The target is a DUF2267 domain-containing protein from Streptomyces, and the binder is a 74-residue minibinder.

Target sequence: MGEQMTPGKATQRVPRPSYGQLLEKIRYDGVYPTRRRAEEALLAVLPVLAPQLTDQGRALLADRLPDEVSALLTAEASSPSRLLTNRDFVEHVAARTGTDYAVANWDTEAVLSNLASLAGPALLPRLLAQLPAGYAALFGHAPHARAA

Starting binder sequence: MTRDERKRERILAELEEREREIARGGDLEAIEEDLREVFEALARLEDPESRAEVKERFRRVQDRLEAEAARRAA

All the structures and binding outcomes described here are computed by models; none has been measured in an experiment.

The first variant carries the substitution Lys55→Arg in the binder's third helix. In the starting design, which serves as the first incumbent, Lys55 lies against the target's Val31 and Trp106. The variant is a poorer predicted binder, and the incumbent stands. Arg55 keeps both of those contacts, but its neighbours do not fare as well: the binder's Arg59 no longer packs on Val31, and Gln62 loses its hydrogen bonds to the backbone of Val31 and Tyr32. The bulkier head group of arginine may disturb these neighbours, even though the positive charge is preserved.

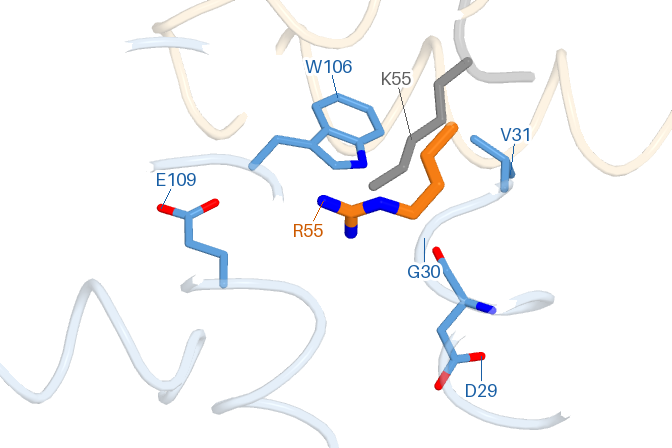
Lys55→Arg in close-up, with the old side chain in gray, the new one in orange and the target's Asp29, Gly30, Val31, Trp106 and Glu109 in blue. Each close-up shows one of several predicted models, with close polar atoms joined by dashes; the text counts only contacts that most of the models share.

The next variant replaces the same lysine with an aromatic residue, Lys55→Phe. The side chain being removed is the one resting on the target's Val31 and Trp106. This substitution is predicted to destabilize the complex strongly, so Lys55 is retained. The model gives no reliable placement for the variant, and its new contacts cannot be described. One plausible inference is that a rigid, uncharged ring is a poor substitute here for a flexible, charged chain.

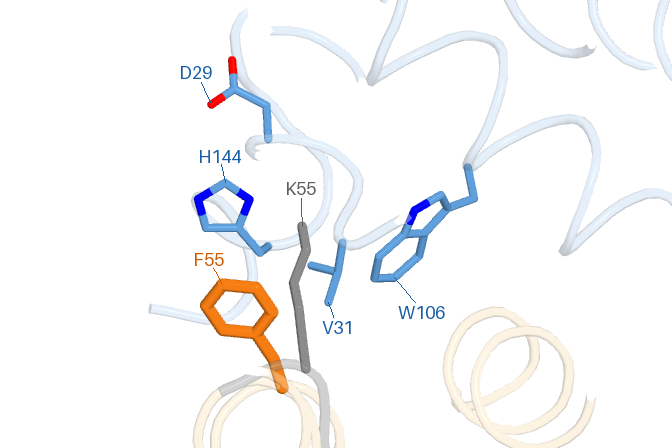
Lys55→Phe in close-up, with the target's Asp29, Val31, Trp106 and His144.

Lys55→Tyr tests a ring that also bears a hydroxyl group, again in place of the lysine that touches Val31 and Trp106 on the target. Here too the predicted loss is large, and the incumbent is unchanged. The binding pose is again too uncertain for contacts to be read from it. The added polar group evidently does not rescue the aromatic side chain, which fits the inference drawn from phenylalanine.

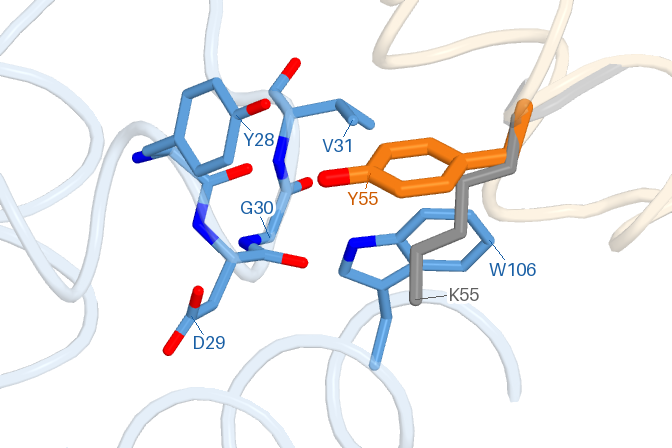
Lys55→Tyr laid onto the earlier design's pose, with the target's Tyr28, Asp29, Gly30, Val31 and Trp106.

Attention moves to the binder's second helix with Ala43→Trp. Ala43 is a small residue that packs on the target's Trp106. As a binder, the variant is predicted to be far poorer, and alanine stays. No dependable pose emerges from the model. Tryptophan is much larger than alanine, so a likely reason is that the space beside the target's Trp106 cannot take it.

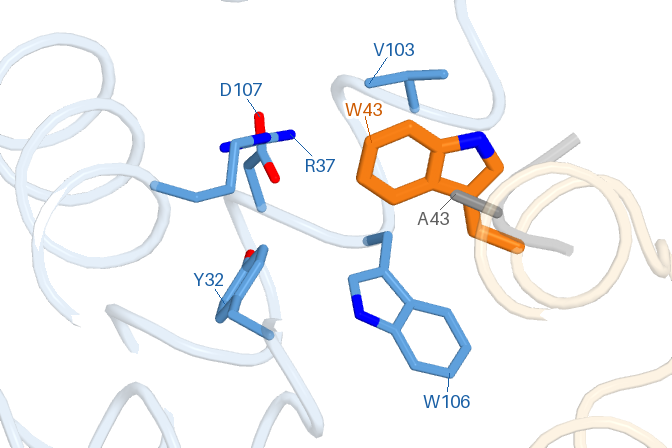
Ala43→Trp in close-up, with the target's Tyr32, Arg37, Val103, Trp106 and Asp107.

Arg51→Asp, in the third helix, reverses a charge. The arginine it replaces packs on Trp106 of the target. The substitution is predicted to destabilize the complex, and it is not carried forward. Asp51 makes only marginal contact with Trp106. Aspartate is much shorter than arginine, and the loss of reach probably accounts for at least part of the result.

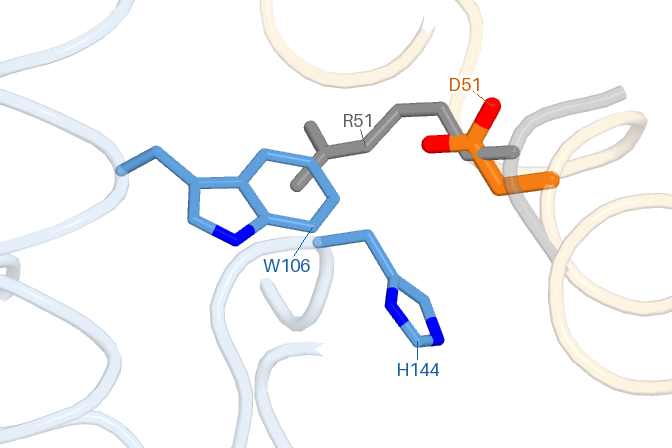
Arg51→Asp, with the old binder laid onto the new pose and the target's Trp106 and His144 shown.

In Leu35→Ile, one aliphatic side chain replaces another of the same size but different shape. Leu35 sits on the second helix, where it makes slight contact with the target's Pro33. The isoleucine variant is a poorer predicted binder than the incumbent, which therefore keeps its leucine. Its pose is not resolved with confidence, so the contacts offer no explanation.

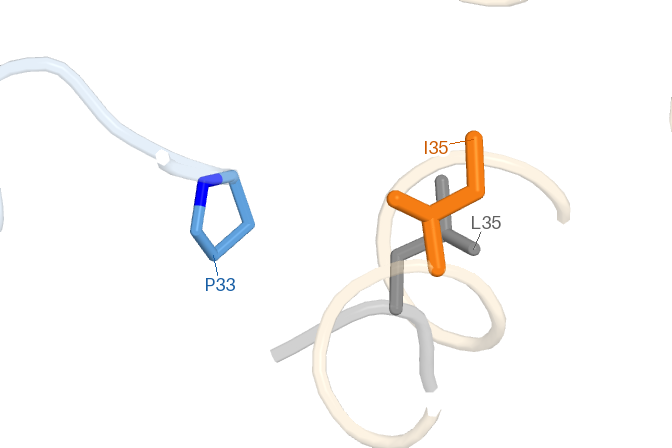
Leu35→Ile in close-up, with the target's Pro33.

Asp63→Arg is another charge reversal, this time on the third helix, where Asp63 only grazes the target's Tyr28. The predicted binding is essentially unchanged, and the incumbent is kept. Arg63 has no lasting contact with the target. Elsewhere, Leu42 now packs on Val31 and Arg44 on Ala102, while Phe58 loses its packing on Val31 and Gln62 loses both its packing on that residue and its hydrogen bond to the Val31 backbone. The position seems peripheral, which would explain why even a reversed charge matters little.

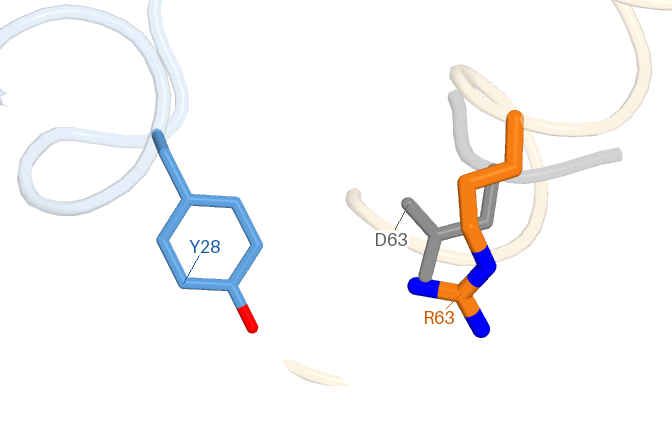
Asp63→Arg in close-up, with the target's Tyr28.

Phe39→Gln exchanges a large aromatic side chain on the second helix for a polar one. Phe39 has broad contact with the target, packing on Val31, Tyr32, Pro33 and Trp106. The variant is a better predicted binder and becomes the incumbent, so Gln39 is carried forward. Gln39 packs on Tyr32 and hydrogen-bonds to the backbone of Gly30. Around it, the binder's Glu40 now packs on Val103, whereas Arg36 leaves Pro33 and lies against the target's Arg37, a like charge, and Arg44 loses Val103. The gain may come from a polar side chain meeting exposed backbone, although the neighbouring shifts make this uncertain.

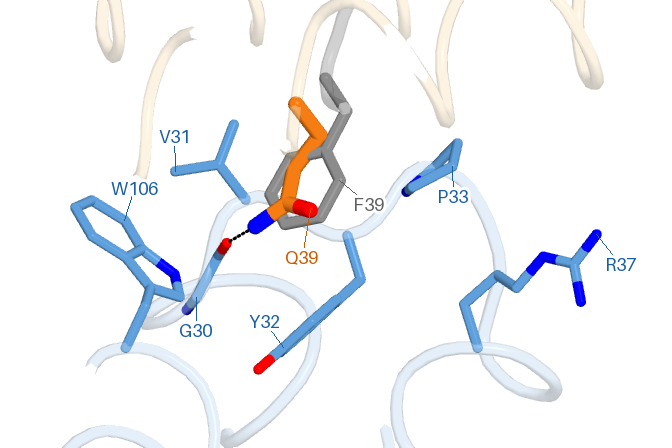
Phe39→Gln in close-up, with the target's Gly30, Val31, Tyr32, Pro33, Arg37 and Trp106.

With Gln39 in place, Arg59→Ser shortens a side chain on the third helix. Arg59 hydrogen-bonds to the backbone of the target's Tyr28 and packs on Tyr28 and Val31. A large destabilization is predicted, and the arginine remains. Ser59 barely reaches Val31 and has lost the hydrogen bond. The small serine side chain is probably too short to replace what arginine provides.

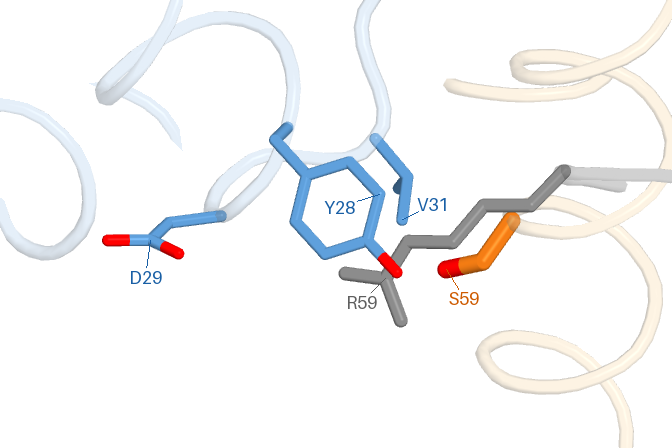
Arg59→Ser in close-up, with the target's Tyr28, Asp29 and Val31.

Phe58→Trp enlarges an aromatic residue on the third helix that packs on the target's Val31. The variant is predicted to bind far less well than the incumbent, and phenylalanine is kept. Yet the modelled contacts look richer: Trp58 packs on Val31 and Pro33 and hydrogen-bonds to the Val31 backbone, and Arg36 regains Pro33. The only listed loss is the binder's Glu40 packing on Val103. The contacts do not explain so large a penalty, and they show that more contacts need not mean better predicted binding.

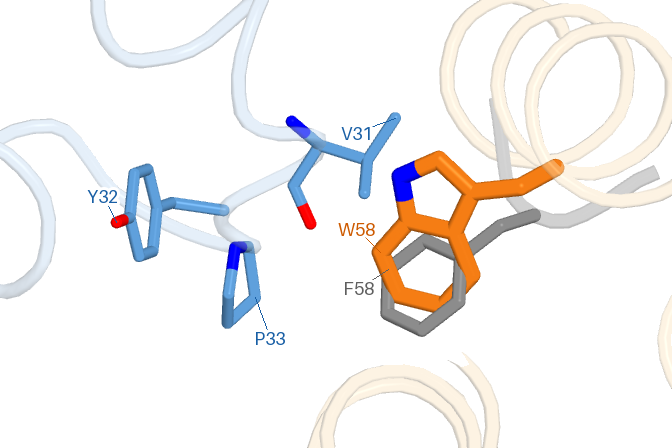
Phe58→Trp in close-up, with the target's Val31, Tyr32 and Pro33.

In the binder's second helix, Glu40→Asp preserves the negative charge but shortens the side chain by one carbon. In the incumbent, Glu40 packs on the target's Val103. Aspartate is predicted to destabilize the complex strongly, and the substitution is dropped. Asp40 holds no steady contact with the target, and Arg59 also loses its packing on Val31. Since the charge is unchanged, the shorter reach is the likelier cause.

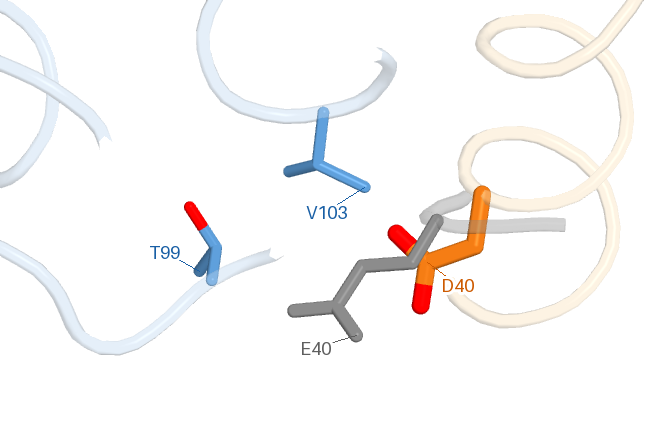
Glu40→Asp in close-up, with the target's Thr99 and Val103.

Glu32→Lys switches a negative side chain for a positive one on the second helix. Glu32 packs on Thr34 of the target. The lysine variant is predicted to stabilize the complex, and it takes over as the incumbent with both Gln39 and Lys32. Lys32 packs on the same threonine as before, with no other change in contacts recorded, so the contacts do not account for the improvement.

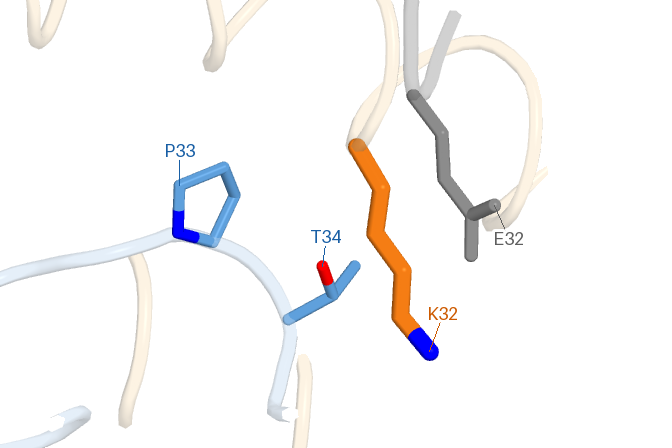
Glu32→Lys in close-up, with the target's Pro33 and Thr34.

Leu35→Gly returns to a position already tested with isoleucine and removes the side chain altogether. In the current incumbent, Leu35 packs on the target's Pro33. The variant ranks level with the incumbent in predicted binding, and leucine is retained. Gly35 makes hardly any contact with Pro33, but Lys32 now packs there, the binder's Arg36 forms a salt bridge with the target's Glu40, and Gln62 hydrogen-bonds to Arg27. Against these gains, Gln39 loses its hydrogen bond to the Gly30 backbone and Arg51 its packing on Trp106. The new contacts may offset the losses.

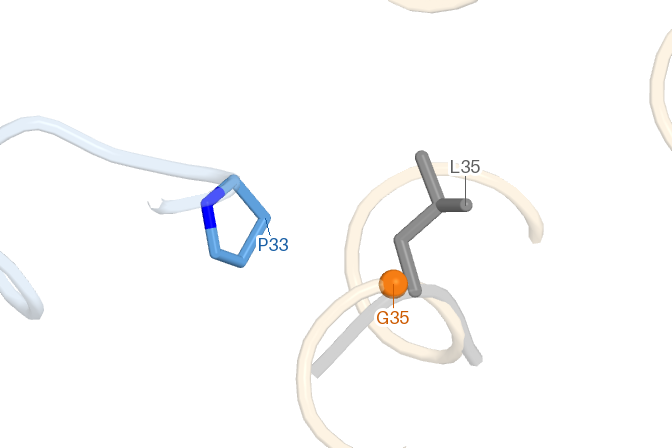
Leu35→Gly in close-up, with the target's Pro33.

Gln62→Leu puts an aliphatic side chain in place of a polar one on the third helix. Gln62 packs on the target's Val31 and hydrogen-bonds to the backbone of Val31 and Tyr32. The substitution makes a better predicted binder, and Leu62 joins Gln39 and Lys32 in the new incumbent. Leu62 packs on both Val31 and Pro33, while its own backbone hydrogen bonds and that of Gln39 to Gly30 disappear. A nonpolar side chain suits these nonpolar neighbours, and this probably outweighs the lost polar contacts.

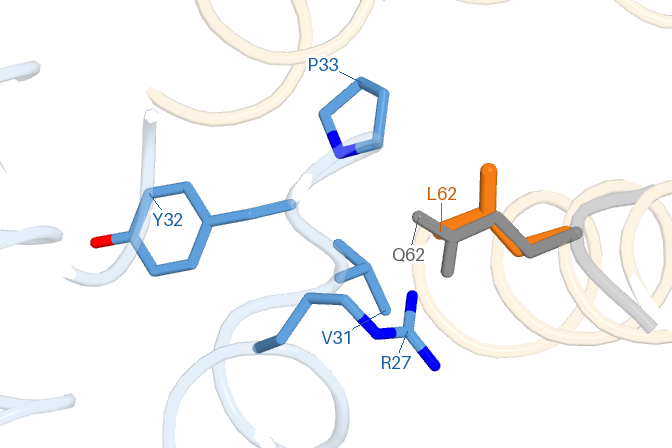
Gln62→Leu in close-up, with the target's Arg27, Val31, Tyr32 and Pro33.

Arg59→Leu revisits the position where serine was tried, now with a larger, nonpolar side chain. The arginine hydrogen-bonds to the Tyr28 backbone and packs on Tyr28 and Val31. Leucine gives a poorer predicted binder, and Arg59 stays. Leu59 still packs on both target residues but cannot form the hydrogen bond. Other contacts are rearranged: Gln39 regains its bond to the Gly30 backbone, Arg51 forms a salt bridge with Glu109 and Lys55 packs on Asp29, but Lys55 leaves Trp106 and Arg44 no longer packs on Asp100 or Val103. The lost polar contact at position 59 is a reasonable, if partial, explanation.

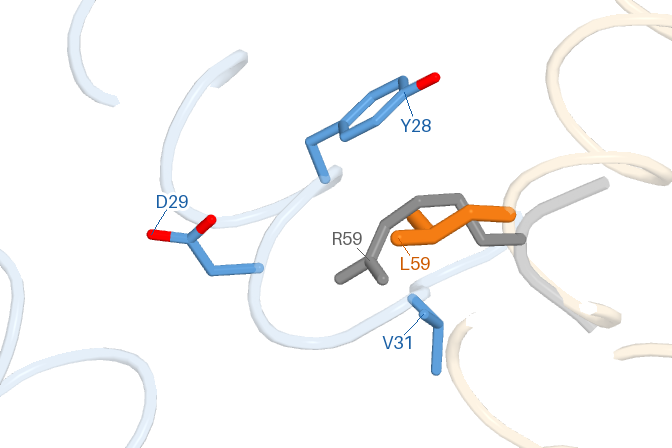
Arg59→Leu in close-up, with the target's Tyr28, Asp29 and Val31.

Ala43→Val is a much smaller enlargement than the tryptophan tested earlier at this position. Ala43 now packs on the target's Val103 and Trp106. The valine variant is predicted to destabilize the complex, leaving the incumbent in place. Val43 keeps both contacts and adds Ala102, and Gln39 regains its hydrogen bond to the Gly30 backbone, but Arg44 loses its packing on Ala102 and Val103. The extra bulk may displace the neighbouring arginine.

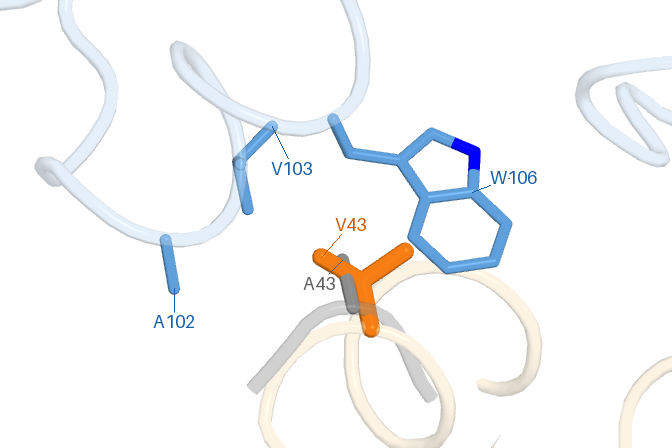
Ala43→Val in close-up, with the target's Ala102, Val103 and Trp106.

Leu35→Val trims the leucine that packs on Pro33 of the target. It proves a poorer predicted binder, and the incumbent keeps Leu35. Val35 still packs on Pro33, and the one recorded loss is the packing of Lys32 on Thr34. This alone hardly explains the result, particularly as glycine was tolerated at the same position in an earlier background.

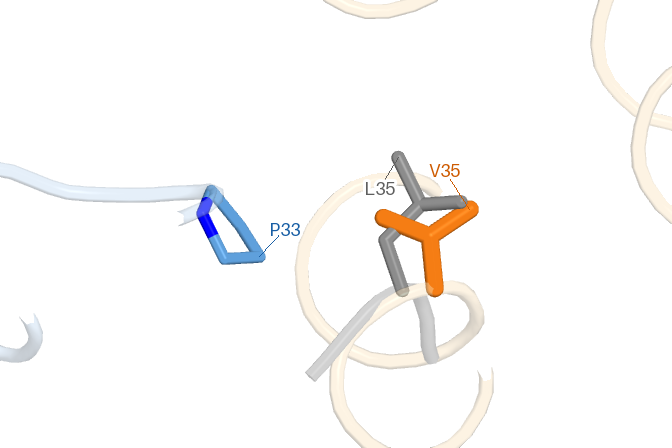
Leu35→Val in close-up, with the target's Pro33.

Arg36→Met replaces a charged side chain on the second helix with a nonpolar one. Arg36 forms a salt bridge with the target's Glu40, but it also packs on the target's Arg37, whose charge is the same as its own. No clear change in binding is predicted, and the arginine is retained. Met36 packs on Pro33 instead, while Gln39 also packs there and regains its bond to the Gly30 backbone. Nonpolar packing may compensate for the lost salt bridge, especially since the unfavourable pairing with Arg37 also goes.

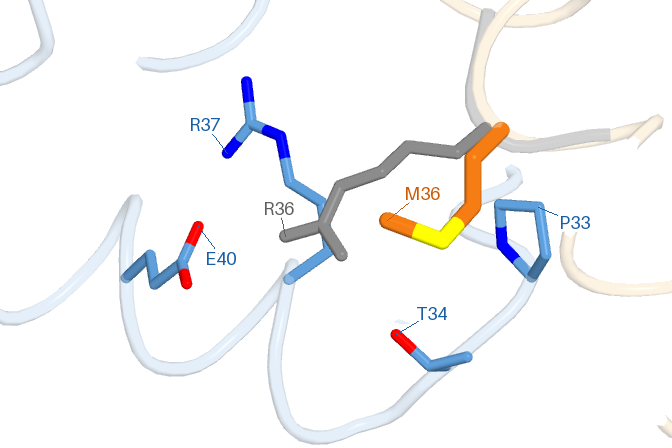
Arg36→Met in close-up, with the target's Pro33, Thr34, Arg37 and Glu40.

The best design overall is therefore the incumbent carrying Glu32→Lys, Phe39→Gln and Gln62→Leu, which is predicted to bind far better than the starting design.

Final binder sequence: MTRDERKRERILAELEEREREIARGGDLEAIKEDLREVQEALARLEDPESRAEVKERFRRVLDRLEAEAARRAA

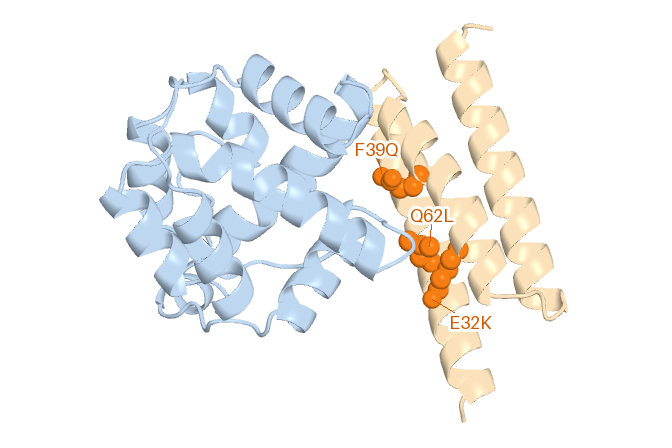
The whole final complex, with the target in pale blue, the binder in pale orange and the side chains that differ from the starting design as orange spheres.

Taken together, the predictions favor a binder that lays its second and third helices against the target's Tyr28–Thr34 stretch and the region from Asp100 to Trp106. On the third helix, position 62 favors a nonpolar side chain against Val31 and Pro33, and leucine is the better of the two residues tried. Position 59 favors arginine, which combines packing with a hydrogen bond to the Tyr28 backbone; leucine keeps only the packing, and serine keeps almost nothing. Lysine is the best residue tried at 55, where arginine is poorer and aromatic rings much poorer. Phenylalanine is preferred to tryptophan at 58, for reasons the contacts leave open.

On the second helix, position 43 calls for a small side chain: alanine surpasses valine and, by a wider margin, tryptophan. Position 40 favors the length of glutamate over aspartate, and position 39 favors polar glutamine over phenylalanine, though its hydrogen bond to Gly30 is not a constant feature of the better designs. Lysine is favored over glutamate at 32 without a clear structural reason. Leucine remains a sound choice at 35, since isoleucine and valine are poorer, but glycine's near-equal result leaves the need for a side chain there in doubt. Position 36 accepts either arginine or methionine, and position 63 tolerates a reversal of charge. What the predictions advise against is added bulk at 43 or 58, aromatic rings at 55, shortened side chains at 40 and 59, and aspartate in place of arginine at 51. They also caution against judging a substitution by its number of contacts alone.